The target is a bacterial short-chain dehydrogenase/reductase (SDR).

Target sequence: MELAQTGITVNAVAPGPVETEMFRRNTPAGSEAEARFLAMIPMRRFGKPDEIAAAVEFLLSEEAAFITGQTLFVDGGGSIGTISN

Starting minibinder sequence: PPYGFLIVVARHPDSPDKDGWLLFERKPDGTLVTLAEGRGKELKSEKEKEDLKRQIKRLLVENMGVKSPDDVDFKKLGLEEFFQ

Predicted structure:
């Protein structure tokens, strides 16, 4: 990682389903689609846009200076079974 | 997952105005698109540009169902200017 010698960090945020107007248009409350999404999320809820934004802000902060090359899953635990897939 | 969204985040400790992010979507049909980008388009050296490209490709292979780094075409993704 040549960027590491400069102090530059590069990471990713991988969001799970996030409650937006567009998401709810396609996944109405109480629908079978909602139930299928929720079954895959250990926390049994969708994320909020502000929760994704907070993860991005953290990775841009000085406190994250030793974090690079990583993917942060912000998904309510949904990635637990995705490693082998 | 092989489809969905990924936000790539780059921090520049000496030049915070060069911090940048890219939002990618991998659609169910397998298409990879760039939905948005912000800040951080100016890098000081070709080495930094190539290293950033390499890291973005690796993250896409790891997270977005891209089979090989060679399958990532930044020109096709509309990102030539992001690396200037």
């Amino acid at each position: 990682m040549e960027l590491a010698q400069t102090g530059i960090t590069v990471n990713a945020v991988a969001p799970g389903p996030v409650e937006t107007e567009m998401f709810r248009r396609n996944t109405p409350a109480g629908s079978e689609a909602e139930a299928r999404f929720l079954a895959m999320i250990p926390m049994r809820r969708f994320g909020k846009p502000d929760e994704i934004a907070a993860a991005v802000e953290f990775l841009l902060s000085e406190e994250a200076a030793f974090i690079t090359g990583q993917t942060l899953f912000v998904d309510g635990g949904g990635s637990i079974g995705t490693i082998s897939n | 997952p092989p489809y969905g969204f990924l936000i790539v985040v780059a921090r520049h400790p000496d030049s915070p105005d060069k911090d940048g992010w890219l939002l990618f979507e991998r659609k169910p049909d397998g298409t990879l698109v760039t939905l948005a980008e912000g800040r951080g388009k100016e890098l000081k050296s070709e080495k930094e540009k190539e290293d950033l490209k390499r890291q973005i490709k690796r993250l896409l292979v790891e997270n977005m169902g891209v089979k090989s780094p060679d399958d990532v075409d930044f020109k096709k993704l509309g990102l030539e200017e992001f690396f200037q």

All structures and binding outcomes here are computed predictions, with no experiment behind them.

## Design 1: H12E/L59N

The binder's loop residue H12 rests against target I8, while its L59, in the first helix, meets target N11 and A12. H12E/L59N is a large predicted regression from the starting sequence, which remains the incumbent. No reliable binding arrangement emerges. Polar replacements may suit these contacts poorly, but neither mutation is tested alone.

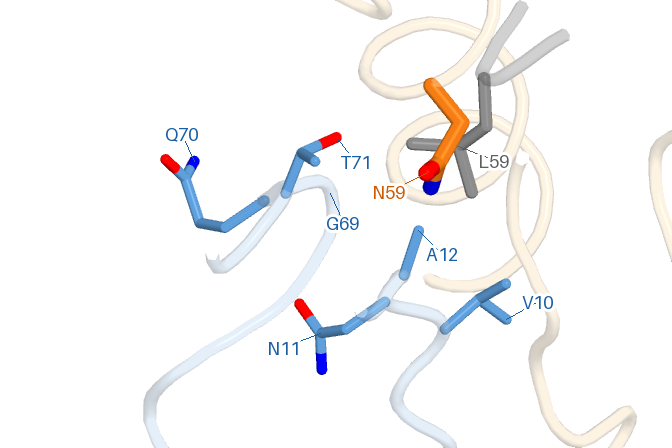
L59N overlaid on the earlier pose near target V10, N11, A12 and T71, with the old side chain gray, the new one orange and target residues blue. In every panel, a dashed line is a polar contact in that particular model; the description keeps to bonds found in a majority of the models.

## Design 2: H12F/K47E

Binder H12 touches target I8, and K47, in the binder's first helix, forms a salt bridge with target E2. Carrying H12F/K47E, the binder outperforms the incumbent in predicted binding, and both mutations are kept. F12 still meets target I8, while E47 puts a like charge beside target E2. Phenylalanine's hydrophobic fit with isoleucine plausibly outweighs that repulsion, though the two effects cannot be separated.

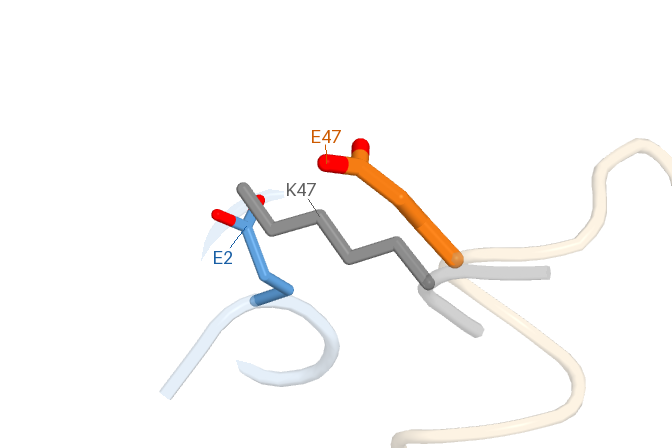
K47E beside target E2.

## Design 3: F5L/I7V

In the binder's first strand, F5 contacts target P15, and I7 lies against target V56 while pairing backbones with target V13. The sequence containing F5L/I7V is predicted to bind more loosely and is set aside. The same contacts persist, so the smaller side chains may simply fill the space less well.

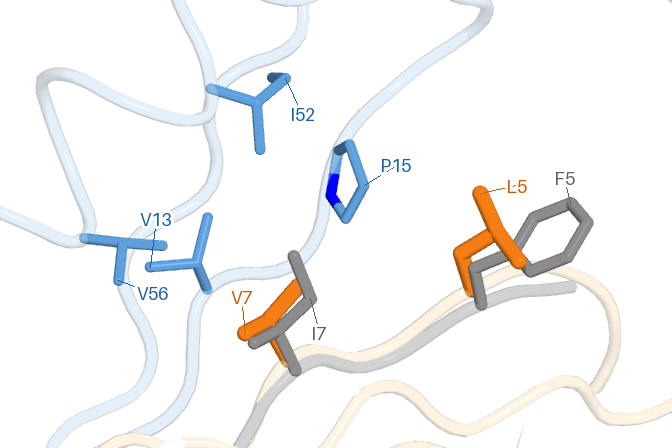
F5L/I7V with target V13, P15, I52 and V56.

## Design 4: D51P/L52A

In the binder's first helix, D51 hydrogen-bonds to the backbone of target L3, and L52 touches target V10. Given D51P/L52A, predicted binding drops, and the incumbent stays. P51 touches target E2 and L3 without that hydrogen bond, and A52 only grazes target L3. Lost contact may contribute, as may proline's tendency to distort helices.

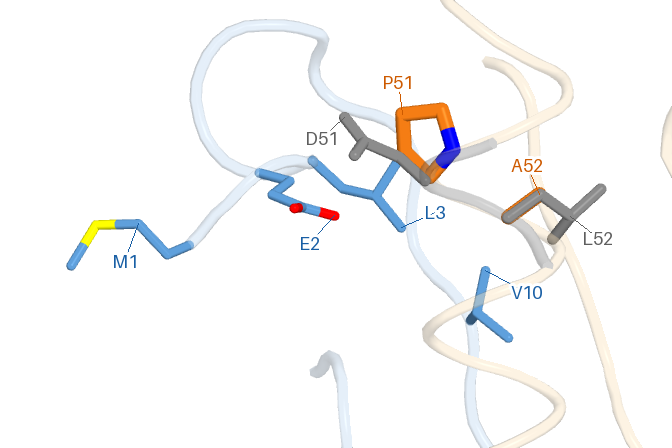
D51P/L52A with target M1, E2, L3 and V10.

## Design 5: R58N/L59Q

Further along that helix, R58 brushes target G69, and binder L59 covers target V10, N11 and A12. With R58N/L59Q, the binder is expected to hold the target less firmly, so neither mutation is kept. The binder shifts, and neither new residue makes lasting contact. Losing the leucine's packing may let the helix move.

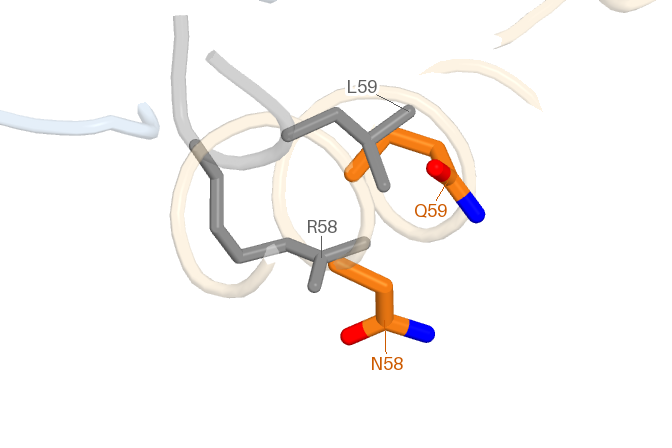
R58N/L59Q with the old binder overlaid on the new pose, and no target residue near enough to draw.

## Design 6: V8T/E48N

Binder V8, in the first strand, skims target V10, N11 and A12, while helical E48 contacts target I8. V8T/E48N is a severe computed regression and is discarded. T8 keeps the light contacts, but N48 disengages and the binder moves. Valine may support the binder's own fold, or the E48 contact may matter in this setting.

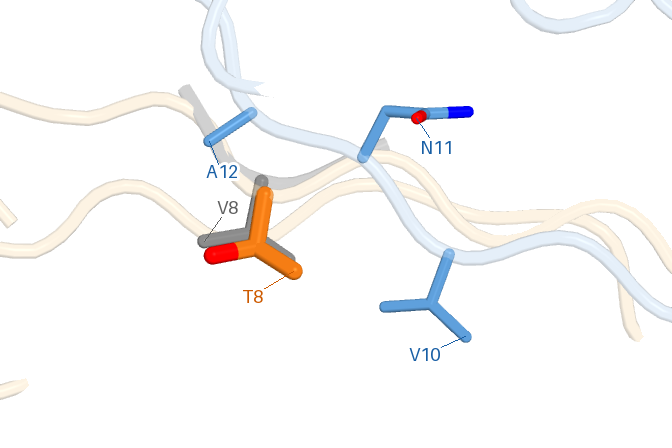
V8T beside target V10, N11 and A12.

## Design 7: E47S/L59F

Binder E47 sits near the like charge of target E2, and binder L59 meets target V10, N11 and A12. The E47S/L59F binder roughly matches the incumbent in predicted binding and does not replace it. S47 removes the charge conflict, and F59 additionally reaches target G69 and Q70. Losses elsewhere, including binder N63's packing against target T71, may cancel any benefit.

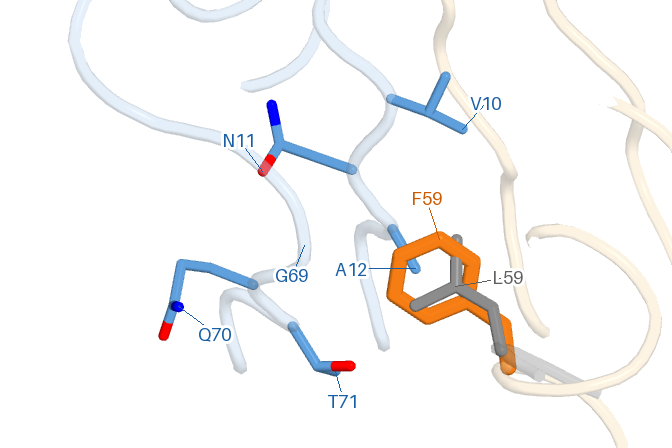
L59F with target V10, N11, A12, G69, Q70 and T71.

## Design 8: L6R/P13D

The binder's strand residue L6 lies over target A12 and A14, and its loop residue P13 meets target G7 and I8. The L6R/P13D sequence is predicted to bind far more loosely and is rejected. It cannot be placed on the target with confidence, probably because charges are costly to bury against these nonpolar patches.

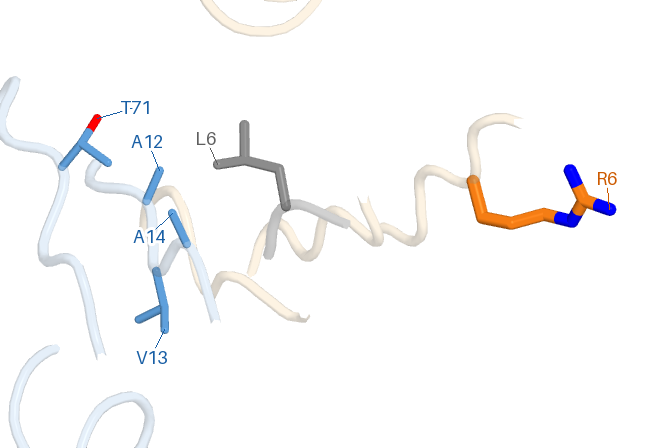
L6R overlaid on the earlier pose near target A12, V13, A14 and T71.

## Design 9: G20Y/L59K

Binder G20, in the second strand, has no stable target contact, whereas binder L59 touches target V10, N11 and A12. Given G20Y/L59K, modelled binding stays about level, and the incumbent remains. Y20 grazes target L60, K59 loses contact, and the binder resettles with its W21 against target V56. New contacts may compensate, suggesting that leucine at position 59 is not indispensable.

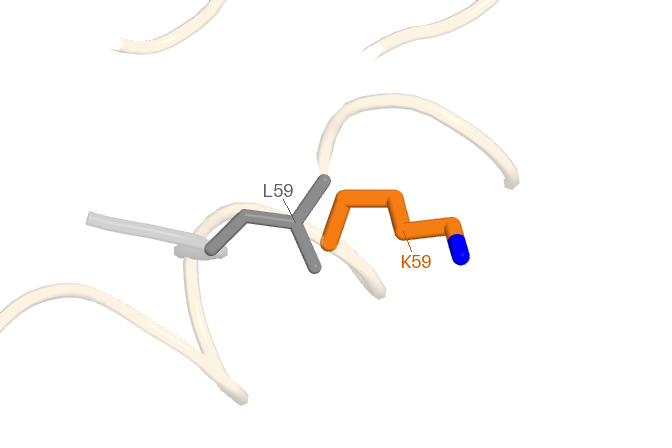
L59K with the old binder overlaid on the new pose, and no target residue within drawing range.

## Design 10: Y3N/R11D/E48W

The binder's loop residue Y3 contacts target P15, G16 and F73 and hydrogen-bonds to target D75 and S79. Its strand residue R11 pairs with target T9 and lies along target L60, S61 and E62, while its E48 meets target I8. With Y3N/R11D/E48W, the predicted hold is far weaker, so the incumbent stands. No dependable placement emerges. Aspartate near target E62 could be repelled, though any of these mutations may contribute.

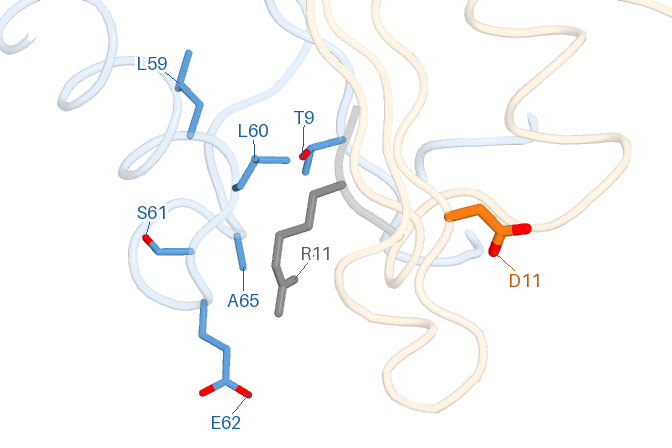
R11D overlaid on the earlier pose near target T9, L60, S61 and E62.

## Design 11: Y3W/F5W/D51S

Binder Y3 spans the patch around target F73 and D75, F5 touches target P15, and D51 bonds to the backbone of target L3. Y3W/F5W/D51S brings essentially no predicted change and is not adopted. W3 disengages, W5 retains target P15, and S51 keeps the backbone bond while adding a hydrogen bond to target E2. Either the tyrosine's contacts are worth little or the other mutations offset their loss.

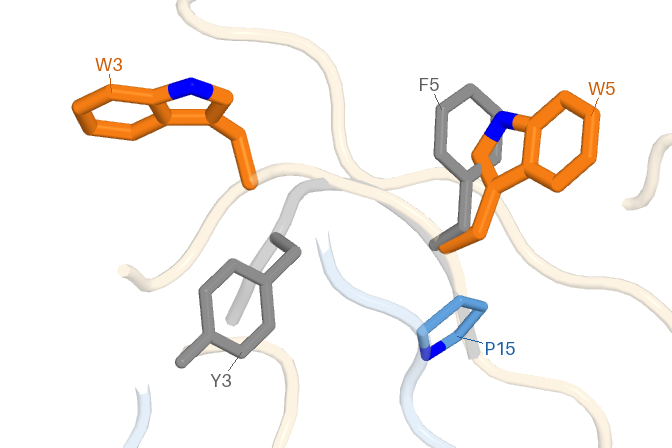
Y3W/F5W with target P15, the old binder overlaid on the new pose.

## Design 12: L6V/N63S

Binder L6 covers target A12 and A14, and helical N63 hydrogen-bonds to target T71. Carrying L6V/N63S, the binder greatly underperforms the incumbent in computed binding and is dropped. It shifts, leaving V6 only glancing contacts and S63 no steady ones. Both replacements are shorter, so insufficient reach is a likely explanation.

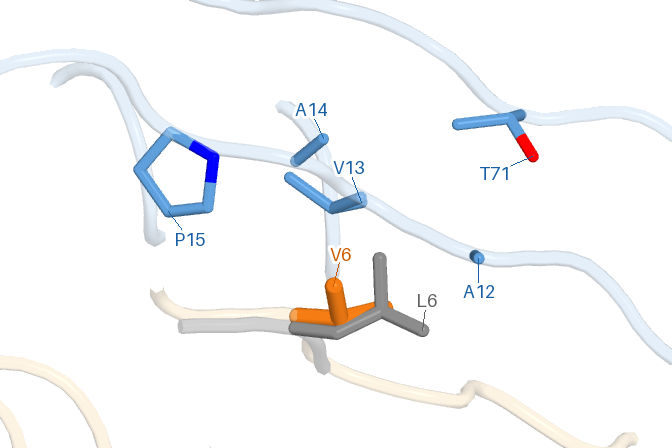
L6V with target A12, V13, A14, P15 and T71.

## Design 13: Y3F/L79F

Binder Y3 hydrogen-bonds to target D75 and S79, while L79, in the binder's second helix, has no lasting target contact. The Y3F/L79F sequence is expected to bind much more loosely and is not kept. Neither phenylalanine engages the target, and the binder moves. Design 11 tolerates losing the tyrosine's contacts, so that loss alone does not explain this result.

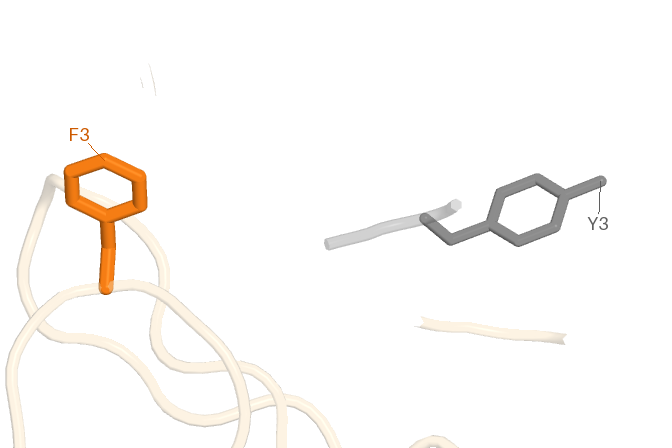
Y3F with the old binder overlaid on the new pose, and no target residue close enough to show.

## Design 14: Y3W/R11Y/R58S

Binder Y3 occupies the patch around target F73, R11 hydrogen-bonds to the backbones of target T9 and L60, and R58 brushes target G69. Given Y3W/R11Y/R58S, predicted binding drops sharply, leaving the incumbent in place. The binder's position becomes uncertain, as in design 10. Both designs replace R11, which suggests, without isolating it, a role for arginine beside the acidic target E62.

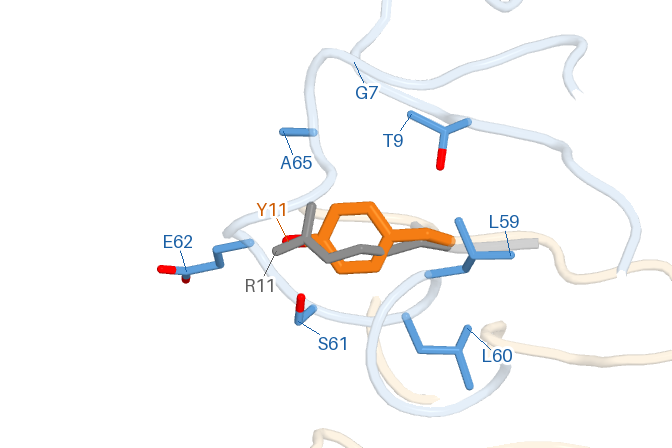
R11Y with target T9, L60, S61 and E62.

## Design 15: V8P/F12L

Binder V8 lightly touches target V10, N11 and A12, and binder F12 rests on target I8. With V8P/F12L, the binder is predicted to hold less firmly, and both mutations are discarded. L12 still meets target I8, but binder L59 loses target V10 and N11. Proline lacks a backbone NH and may disturb the strand, while leucine offers less surface than phenylalanine.

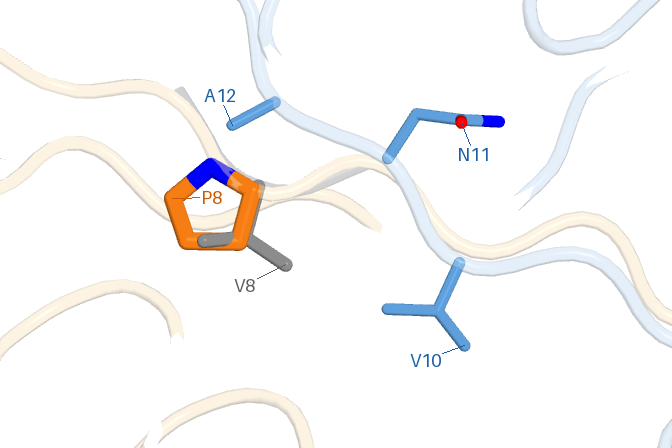
V8P beside target V10, N11 and A12.

## Design 16: I7F/L59I

Binder I7 contacts target V13 and V56, and binder L59 sits over target V10, N11 and A12. I7F/L59I is a large predicted step backward, so the incumbent stays. F7 additionally reaches target P15 and I52, but the binder shifts, I59 disengages and F5 leaves target P15. The bulkier ring may gain its contacts at the expense of others.

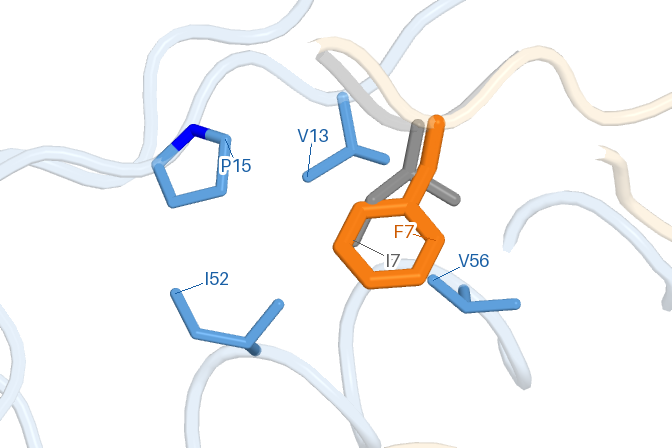
I7F with target V13, P15, I52 and V56.

## Design 17: Y3P/L43P/Q55I

Binder Y3 bonds to target D75 and S79, loop residue L43 has no stable target contact, and helical Q55 touches target V10. The Y3P/L43P/Q55I binder outperforms the incumbent in predicted binding and replaces it. P3 trades the tyrosine's contacts for target A14, P43 stays off the interface, and I55 meets target L3 and V10. The prolines may usefully stiffen their loops, but no mutation is isolated.

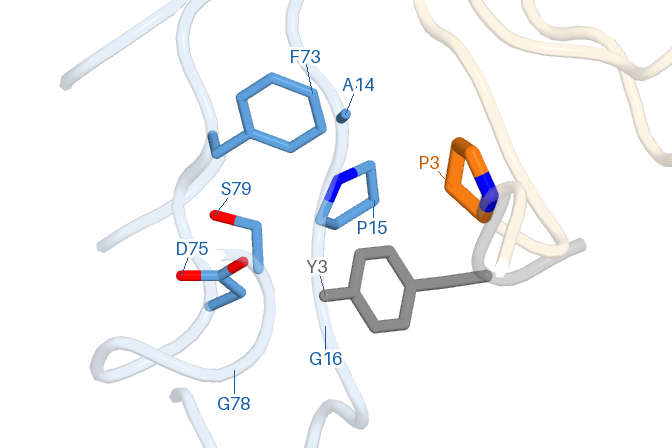
Y3P with target A14, P15, F73, D75 and S79.

## Design 18: K44Y/I55Q

The binder's loop residue K44 makes no lasting target contact, and its I55 touches target L3 and V10. The K44Y/I55Q sequence is predicted to bind more tightly and becomes the incumbent. Y44 stays off the interface, the restored Q55 keeps only target V10, and binder E47 now reaches target L3. The contacts do not clearly explain the gain, but isoleucine at position 55 appears unnecessary.

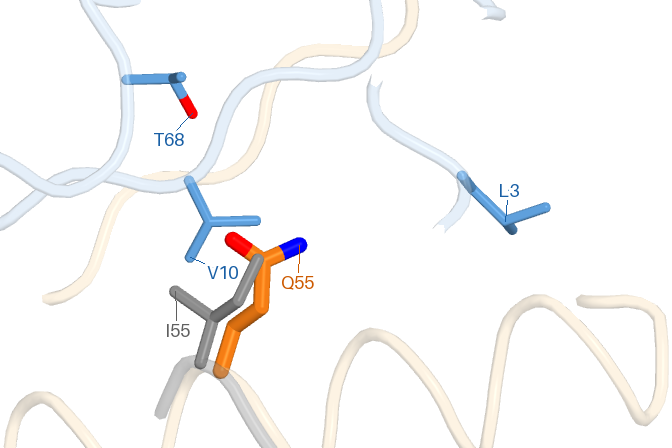
I55Q with target L3, V10 and T68.

## What the target wants

Design 18 is the best overall, with a confidently modelled interface and far better predicted binding than the start. It carries Y3P/H12F/L43P/K44Y/K47E.

Final sequence: PPPGFLIVVARFPDSPDKDGWLLFERKPDGTLVTLAEGRGKEPYSEEEKEDLKRQIKRLLVENMGVKSPDDVDFKKLGLEEFFQ

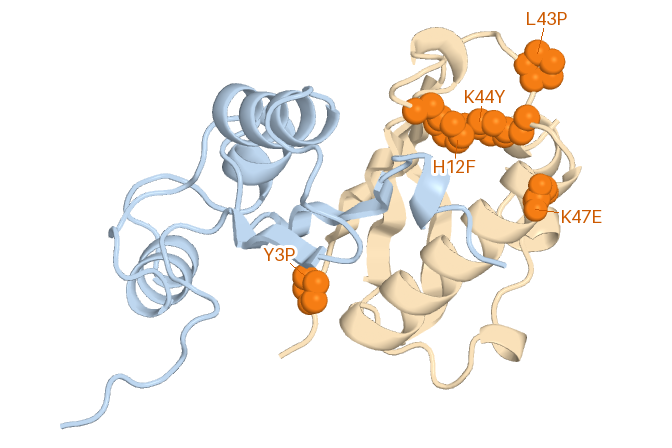
The final complex, with the target pale blue, the binder pale orange and side chains that differ from the start as orange spheres.

The predictions favor a binder strand whose I7, V9 and R11 pair backbones with target V13, N11 and T9. Around that pairing they favor well-sized hydrophobic side chains: an aromatic at position 5 against target P15, leucine at 6 over target A12 and A14, and I7 and V9 against target V56. Arginine suits position 11 beside target E62, followed by F12 and P13 at target I8.

The binder's first helix adds a second contact surface, with D51 at target L3, Q55 at target V10, L59 over target N11 and A12, and N63 hydrogen-bonding to target T71. Position 59 tolerates phenylalanine or lysine in the combinations tried, without predicted gain. Loop prolines at 3 and 43 and tyrosine at 44 accompany improvements.

The predictions disfavor charges against the nonpolar patches, replacing R11, shortening contact residues such as L6 and N63, and proline within the pairing strand or first helix. Because every design changes several residues, each of these preferences remains an inference.